The target is a Cro-like protein: MTFNVNRLKAERIAANMTQEEVAERLGKKRTWYAKKESGITNVGVDDLAAIASVLNVTDVSIFFTKNVPETQHLYKKE

Starting antibody Fv (each chain numbered sequentially, heavy residues prefixed H:, light residues L:, target residues unprefixed): VH: QVQLVQSGAEVKKPGASVKVSCKASGYISPNFVIHWVRQAPGQGLEWMGYINVFLGIAKYNEKFKGKATMTSDTSASTAYMELSSLRSDDTAVYYCARDEPGTRALAYWGQGTTVTVSS VL: DIVMTQSPSTLSASVGDRVTITCKASQSIDTRLAWYQQKPGKAPKLLISDASSLQSGVPSRFSGSGSGTEFTLTISSLQPDDFATYFCQQNYGVPLTFGQGTKLEIK

Co-folded model of the target and the binder:
């Protein structure tokens, strides 16, 4: 399972919120949040909980993607 | 159904404090933000700020910094606003309201709390 | 602060009239505008969000339009229940600000 910053962006856009609005509700600067969403800084567990609250996401597992099996790429290899 | 129920009317003397409560019932989302809006007699609406009840993080209209203090009790789904050093021009109806995710429009309103400040 | 200016301040109209209320923002607020109806002694009621999105349970005779700096609320055929004060509000930036209100009175 890997954290998906593109899903983070998608959920923000679906919530009709700018990066500045999300940061404002977190008591943070826009640039702090932008770095999270771009992958420049890691999203810690406490950060994820707070961001999910602001985005009205109750199931944080949506931000994690499963590794794609090799069989989806025509053959299996290590 | 989302409902916001506010504490009852208050009559105070100048210099006193008052604490207004706003209790939410019904579905409580993680993005539980309560705004405070005042309306002086015969006047329009004035936004005072909001608090995220879950996170305890408030954003104030600069006009009301030092006058208003917003707090929350997440376990009670309740927001509070305390007004300090009351003056006669603090006489107003104080509303709490919950915004809608995605629009930030104030879709749910409490019934209002009348605060009267008189000698 | 973003100043919201409503016009007119008072509007007299008859049942069945088409009524338009205008709200002007001191800077572009995109579509981040809401309209509220308030009757005496009652809390405001949300009518329109995001400039044009009708709130559930609001009669279809209400409509909103606009973007940027100029916005309108229209009542296509005025009903007796529509006599109230109307406020616009921007939620583009803090502090959130309301227009001064438009009182809609029976002629």
């Amino acid at each position: 399972m890997t954290f998906n910053v593109n899903r983070l962006k998608a959920e923000r856009i679906a919530a009709n919120m700018t990066q500045e609005e999300v940061a404002e509700r977190l008591g943070k600067k826009r640039t702090w949040y932008a770095k999270k969403e771009s992958g420049i800084t890691n999203v810690g567990v406490d950060d994820l909980a707070a961001i999910a609250s602001v985005l009205n996401v109750t199931d944080v597992s949506i931000f994690f993607t499963k590794n794609v099996p090799e069989t989806q790429h025509l053959y299996k290899k290590e | 159904q989302v409902q916001l129920v506010q504490s009852g009317a208050e009559v105070k003397k100048p210099g006193a404090s008052v604490k207004v409560s706003c209790k939410a019932s019904g579905y409580i989302s993680p993005n539980f933000v309560i705004h405070w809006v005042r309306q002086a007699p015969g006047q329009g609406l004035e936004w005072m700020g909001y608090i995220n009840v879950f996170l305890g993080i408030a954003k104030y209209n600069e006009k009301f910094k030092g006058k208003a203090t917003m707090t929350s009790d997440t376990s009670a789904s309740t927001a509070y606003m305390e007004l300090s050093s009351l003056r006669s021009d603090d006489t107003a109806v104080y509303y709490c309201a919950r915004d809608e995710p995605g629009t930030r429009a104030l879709a749910y309103w409490g019934q209002g709390t009348t605060v009267t400040v008189s000698s | 602060d973003i100043v919201m200016t409503q016009s007119p301040s008072t509007l007299s109209a008859s049942v069945g009239d088409r009524v338009t209320i205008t709200c002007k923002a001191s800077q572009s607020i995109d579509t981040r505008l809401a309209w509220y109806q308030q009757k005496p002694g009652k809390a405001p009621k949300l009518l329109i969000s995001d400039a044009s999105s009708l709130q559930s349970g609001v009669p279809s005779r209400f409509s909103g339009s606009g973007s940027g700096t100029e916005f309108t609320l229209t009542i296509s055929s005025l009903q007796p229940d529509d006599f109230a004060t109307y406020f616009c509000q921007q939620n583009y930036g803090v502090p959130l600000t309301f227009g001064q209100g438009t009182k809609l009175e029976i002629k």

All structures and outcomes here are model predictions, not laboratory measurements.

## Step 1

What does H:N31T + H:Y50E do?

Result: Predicted affinity decreases sharply. In the baseline, H:Asn31 of CDR-H1 hydrogen-bonds to target Arg25 and the backbone of Ser53 and Val54, while H:Tyr50 of CDR-H2 hydrogen-bonds to Glu24. The variant cannot be placed reliably. A glutamate facing Glu24 may be repelled, but either mutation could be responsible.

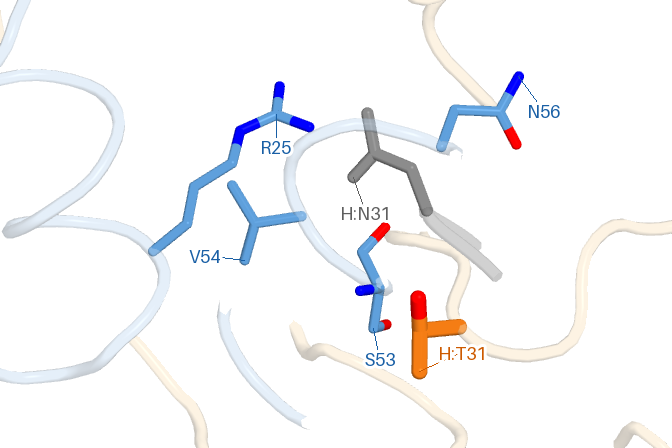
H:N31T overlaid on the baseline pose, with the old side chain gray, the new one orange, and target Arg25, Ser53, Val54 and Asn56 blue. Here and below, any dashes link polar atoms that lie close in one sampled model; a bond that most other predictions lack is treated as absent in the text.

## Step 2

How does H:Y27M + H:D99F fare?

Result: The pair is predicted to be very damaging, and its binding geometry is uncertain. H:Tyr27 of CDR-H1 has no consistent target contact, whereas H:Asp99 of CDR-H3 forms a salt bridge with Arg25. Losing that charge pair is the likelier cause.

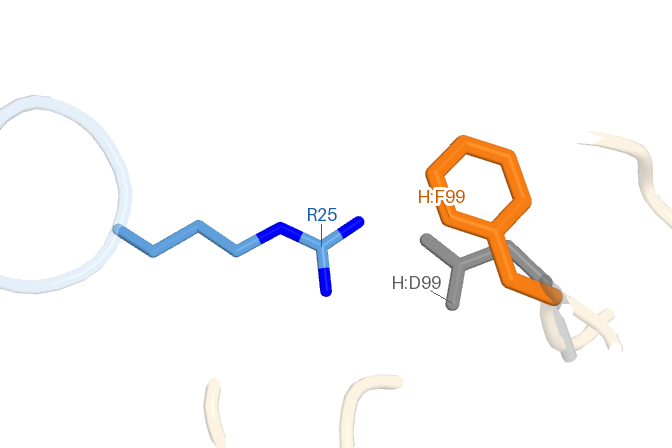
H:D99F overlaid on the baseline pose beside target Arg25.

## Step 3

What happens with H:N31V alone?

Result: Predicted affinity decreases. No dependable pose emerges, but valine's side chain cannot replace the amide's hydrogen bonds to Arg25 and the Val54 backbone, which plausibly explains the loss.

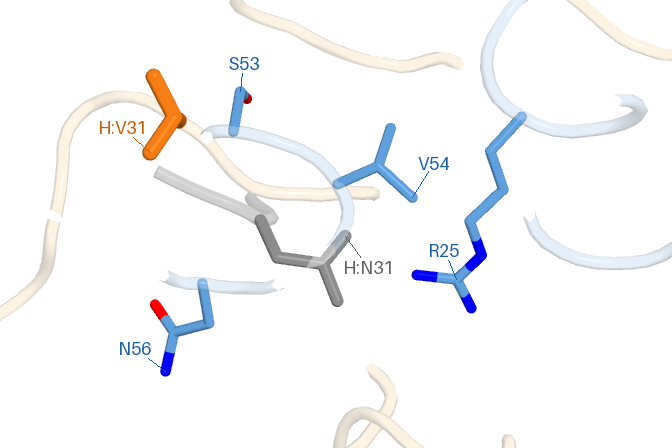
H:N31V overlaid on the baseline pose with target Arg25, Ser53, Val54 and Asn56.

## Step 4

What follows from H:D99Q + H:R104E in CDR-H3?

Result: Predicted affinity decreases steeply. The baseline pairs H:Asp99 with Arg25, and H:Arg104 with Glu21 and Glu24. The new contacts are unresolved, but neutralizing one charge and reversing the other probably undoes these salt bridges.

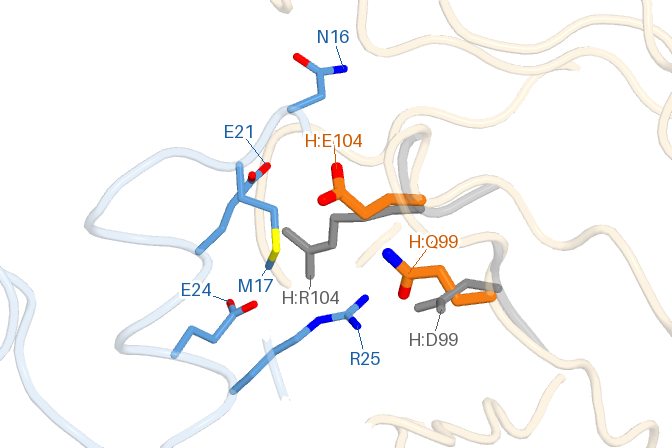
H:D99Q + H:R104E overlaid on the baseline pose with target Asn16, Met17, Glu21, Glu24 and Arg25.

## Step 5

How does H:Y50F + H:R104Y compare with the baseline?

Result: It is predicted to be highly damaging, with no trustworthy pose. Phenylalanine lacks the hydroxyl that H:Tyr50 offers Glu24, and tyrosine lacks the charge that H:Arg104 offers Glu21 and Glu24. Either loss may contribute.

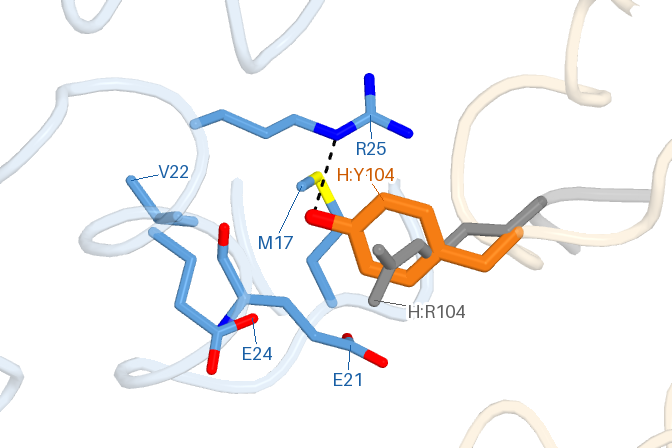
H:R104Y with target Met17, Glu21, Val22, Glu24 and Arg25.

## Step 6

What does H:R104Q do by itself?

Result: Predicted affinity decreases. The variant's placement is unclear, but neutral glutamine cannot keep the salt bridges to Glu21 and Glu24, suggesting that they help in this baseline.

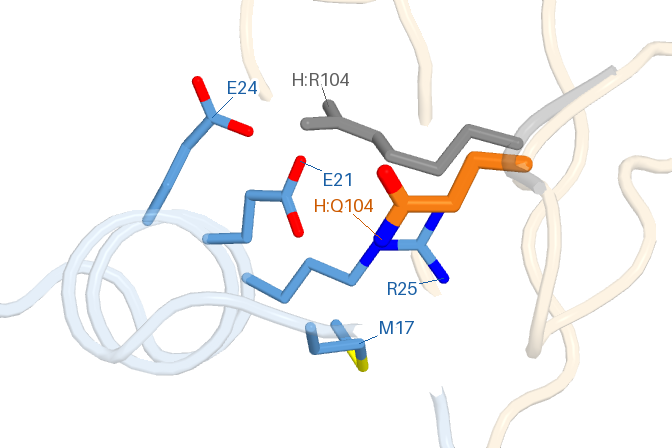
H:R104Q overlaid on the baseline pose with target Met17, Glu21, Glu24 and Arg25.

## Step 7

What is the effect of H:N52D in CDR-H2?

Result: The mutation is predicted to be damaging. H:Asn52 only grazes Ser53 and Val54, and the variant has no reliable pose, so contacts explain little. Aspartate may pay for shedding water without gaining a positive partner.

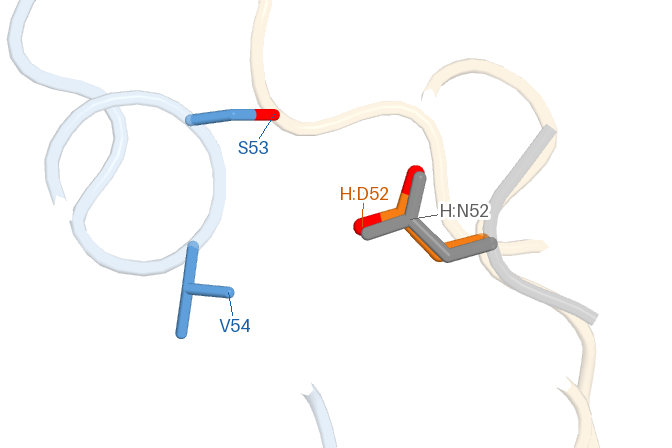
H:N52D with target Ser53 and Val54.

## Step 8

How does H:D99L fare?

Result: There is a large decrease in predicted affinity, and the complex is poorly defined. Leucine branches like aspartate but cannot form its salt bridge with Arg25. This single mutation suggests that the carboxylate matters.

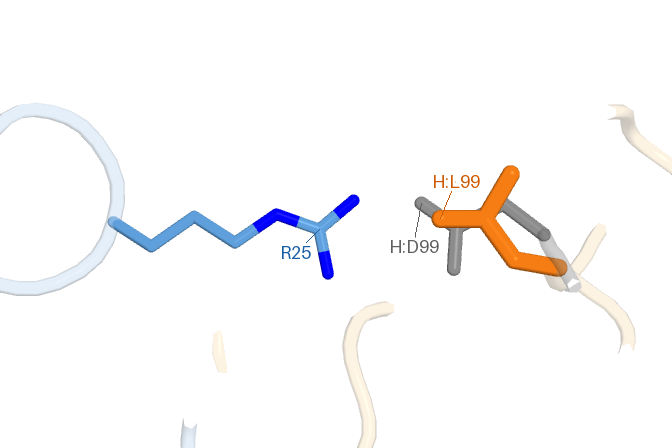
H:D99L overlaid on the baseline pose beside target Arg25.

## Step 9

What does H:G102L in CDR-H3 do?

Result: It is predicted to be severely damaging. H:Gly102 hydrogen-bonds through its backbone to Asn16, in a target loop. A branched hydrophobic side chain may suit this polar spot poorly, though without a settled pose the cause stays open.

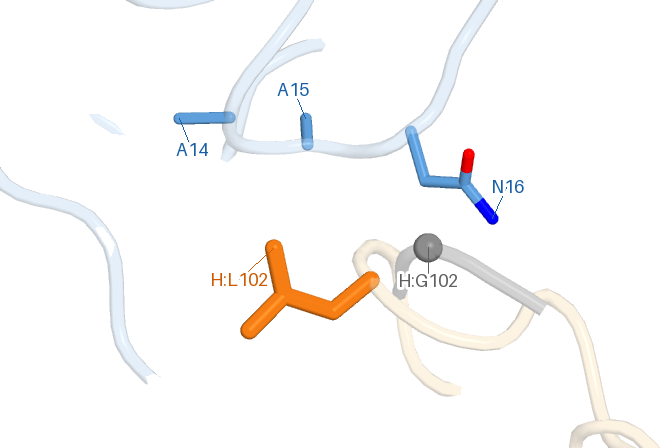
H:G102L with target Ala14, Ala15 and Asn16.

## Step 10

What happens with H:G102K + L:V94T?

Result: Predicted affinity increases, and both mutations enter the baseline. H:Lys102 keeps the backbone bond to Asn16 and adds a hydrogen bond to the Ala14 backbone, so this position has room for a long, flexible donor. In CDR-L3, L:Thr94 rests against Glu24 as valine does, and its hydroxyl adds a hydrogen bond.

Elsewhere, H:Lys59 gains a salt bridge with Glu24, while H:Arg104 leaves Glu21 and Glu24 for Met17 and the Ala15 backbone. Neither mutation can be credited alone.

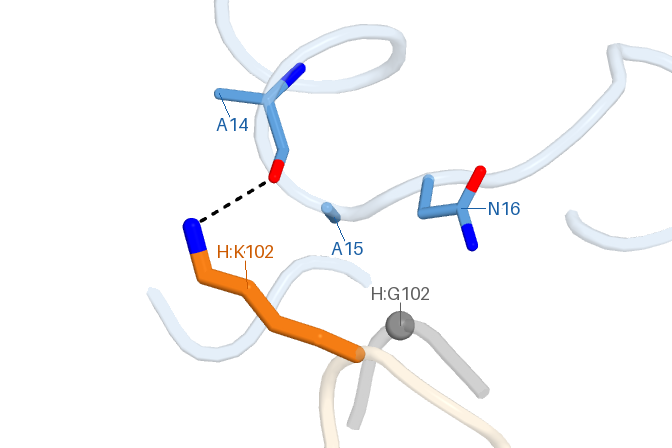
H:G102K with target Ala14, Ala15 and Asn16.

## Step 11

How does H:S29G + H:I57E affect this baseline?

Result: Predicted affinity decreases greatly, and the variant's position is uncertain. H:Ser29 of CDR-H1 only brushes Asn56, while H:Ile57 of CDR-H2 lies against Leu26. Putting a charge at that hydrophobic contact is probably costly, and glycine may also loosen CDR-H1.

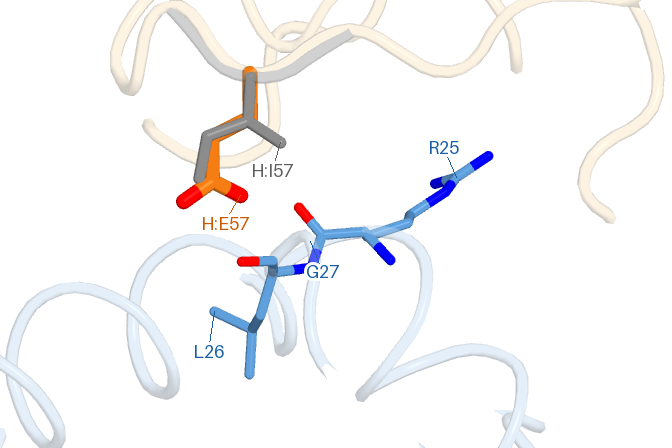
H:I57E overlaid on the baseline pose with target Arg25, Leu26 and Gly27.

## Step 12

What does H:D99E do?

Result: It is predicted to be strongly advantageous and joins the baseline. The salt bridge with Arg25 persists on a side chain one methylene longer. H:Tyr50 switches its hydrogen bond from Glu24 to Arg25, H:Asn52 gains one to Ser53, and H:Asn31 now bonds to the Ser53 backbone through its side chain instead of its backbone. L:Thr94 loses its packing against Glu24. The extra reach may let neighboring polar groups settle more favorably.

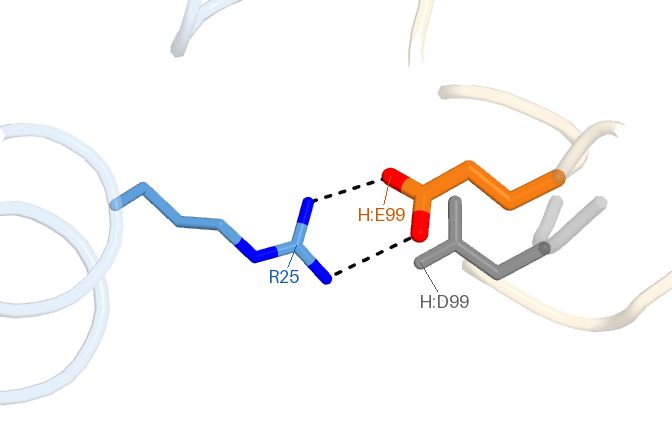
H:D99E with target Arg25.

## Step 13

What follows from H:N31E + H:R104W?

Result: Predicted affinity decreases sharply. H:Glu31 gains a salt bridge with Arg25 but loses the side-chain hydrogen bonds to the Ser53 and Val54 backbone. H:Trp104 retains contact with Asn16 and Met17 but drops the bond to Ala15. A carboxylate cannot donate to backbone carbonyls, which may outweigh the new salt bridge, although the two mutations are not separated.

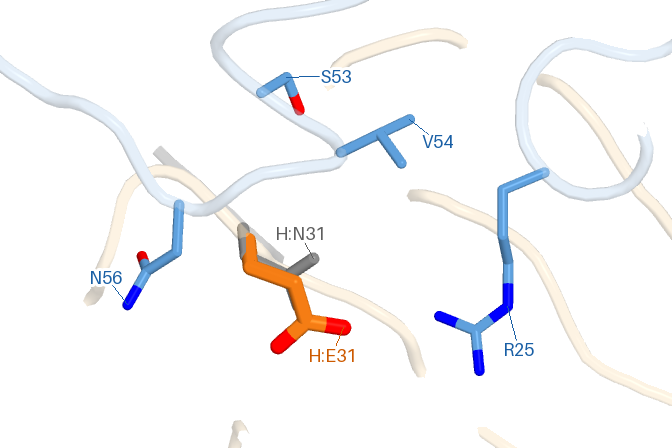
H:N31E with target Arg25, Ser53, Val54 and Asn56.

## Step 14

How does H:Y50D compare with the baseline?

Result: This mutation is predicted to be very damaging. H:Tyr50 both hydrogen-bonds to Arg25 and packs against it, whereas aspartate offers only a salt bridge. With H:Glu99 already paired to Arg25, a second acid probably adds too little to replace the ring.

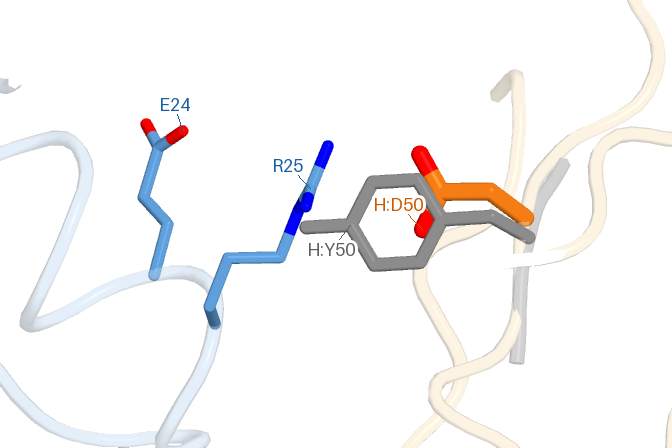
H:Y50D with target Glu24 and Arg25.

## Step 15

What is the effect of H:R104F + L:L96W?

Result: Predicted affinity increases, and the pair is carried forward. H:Phe104 gives up arginine's hydrogen bonds to the Ala15 and Asn16 backbone, packs against Asn16 and Met17, and removes a positive charge near Arg25. In CDR-L3, L:Trp96 just reaches Arg25, where leucine makes no lasting contact. H:Lys102 gains packing with Ala15 and a backbone bond to Asn16, while H:Asn31 loses its bond to Ser53.

Reduced repulsion and aromatic packing may both help, but each mutation's share is unknown.

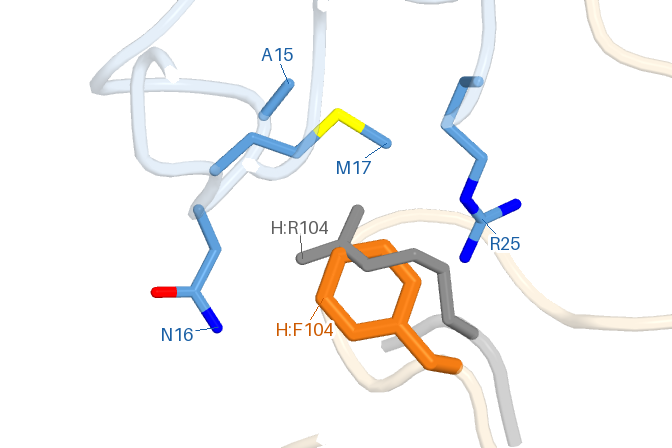
H:R104F with target Ala15, Asn16, Met17 and Arg25.

## Step 16

What happens with H:E99N + H:F104M?

Result: Predicted affinity decreases steeply, with no dependable pose. Asparagine cannot maintain the salt bridge to Arg25, and methionine replaces the ring lying against Asn16 and Met17. Charge loss fits the earlier results at H:99, though both mutations may contribute.

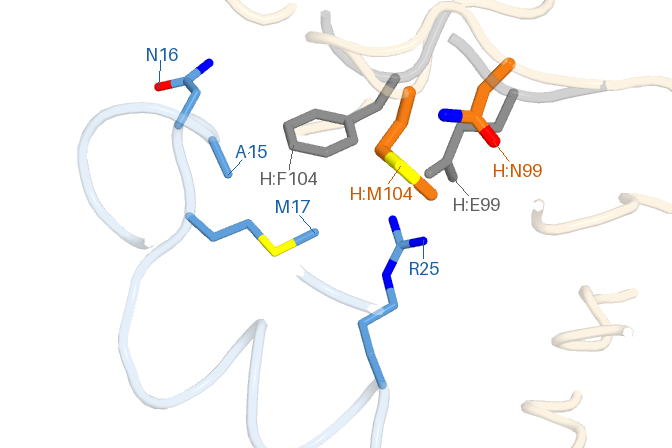
H:E99N + H:F104M overlaid on the baseline pose with target Ala15, Asn16, Met17 and Arg25.

## What the predictions favor

The best design comes from step 15 and carries H:D99E + H:G102K + H:R104F + L:V94T + L:L96W. Its predicted affinity is far higher than that of the start.

Final sequence: VH: QVQLVQSGAEVKKPGASVKVSCKASGYISPNFVIHWVRQAPGQGLEWMGYINVFLGIAKYNEKFKGKATMTSDTSASTAYMELSSLRSDDTAVYYCAREEPKTFALAYWGQGTTVTVSS VL: DIVMTQSPSTLSASVGDRVTITCKASQSIDTRLAWYQQKPGKAPKLLISDASSLQSGVPSRFSGSGSGTEFTLTISSLQPDDFATYFCQQNYGTPWTFGQGTKLEIK

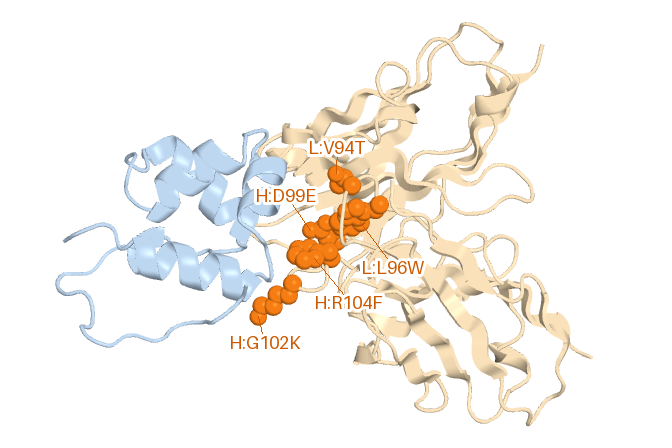
The final complex, with the target pale blue, the binder pale orange and side chains that differ from the start as orange spheres.

The predictions favor an interface built around target Arg25, with an acid at H:99, preferably glutamate, and tyrosine at H:50 for packing and hydrogen bonding. On the same helix, Glu21 pairs with L:Arg32, and Glu24 with H:Lys59 and the hydroxyl of L:Thr94.

Near Ser53 and Val54, neutral amides are favored at H:31 and H:52. Hydrophobic H:Phe54, H:Leu55 and H:Ile57 cover Ser53, Ala50 and Leu26. Along Ala15 to Met17, the preferred residues are H:Lys102 and H:Phe104, though each is supported only together with its light-chain partner, L:Thr94 and L:Trp96 respectively.

The predictions argue against uncharged residues at H:99, valine at H:31, leucine at H:102 and aspartate at H:50 or H:52. Paired mutations also cast doubt on glutamate at H:31 and H:57. Both variants that gain an extra salt bridge to Arg25 give up existing hydrogen bonds or packing, and both have much lower predicted affinity.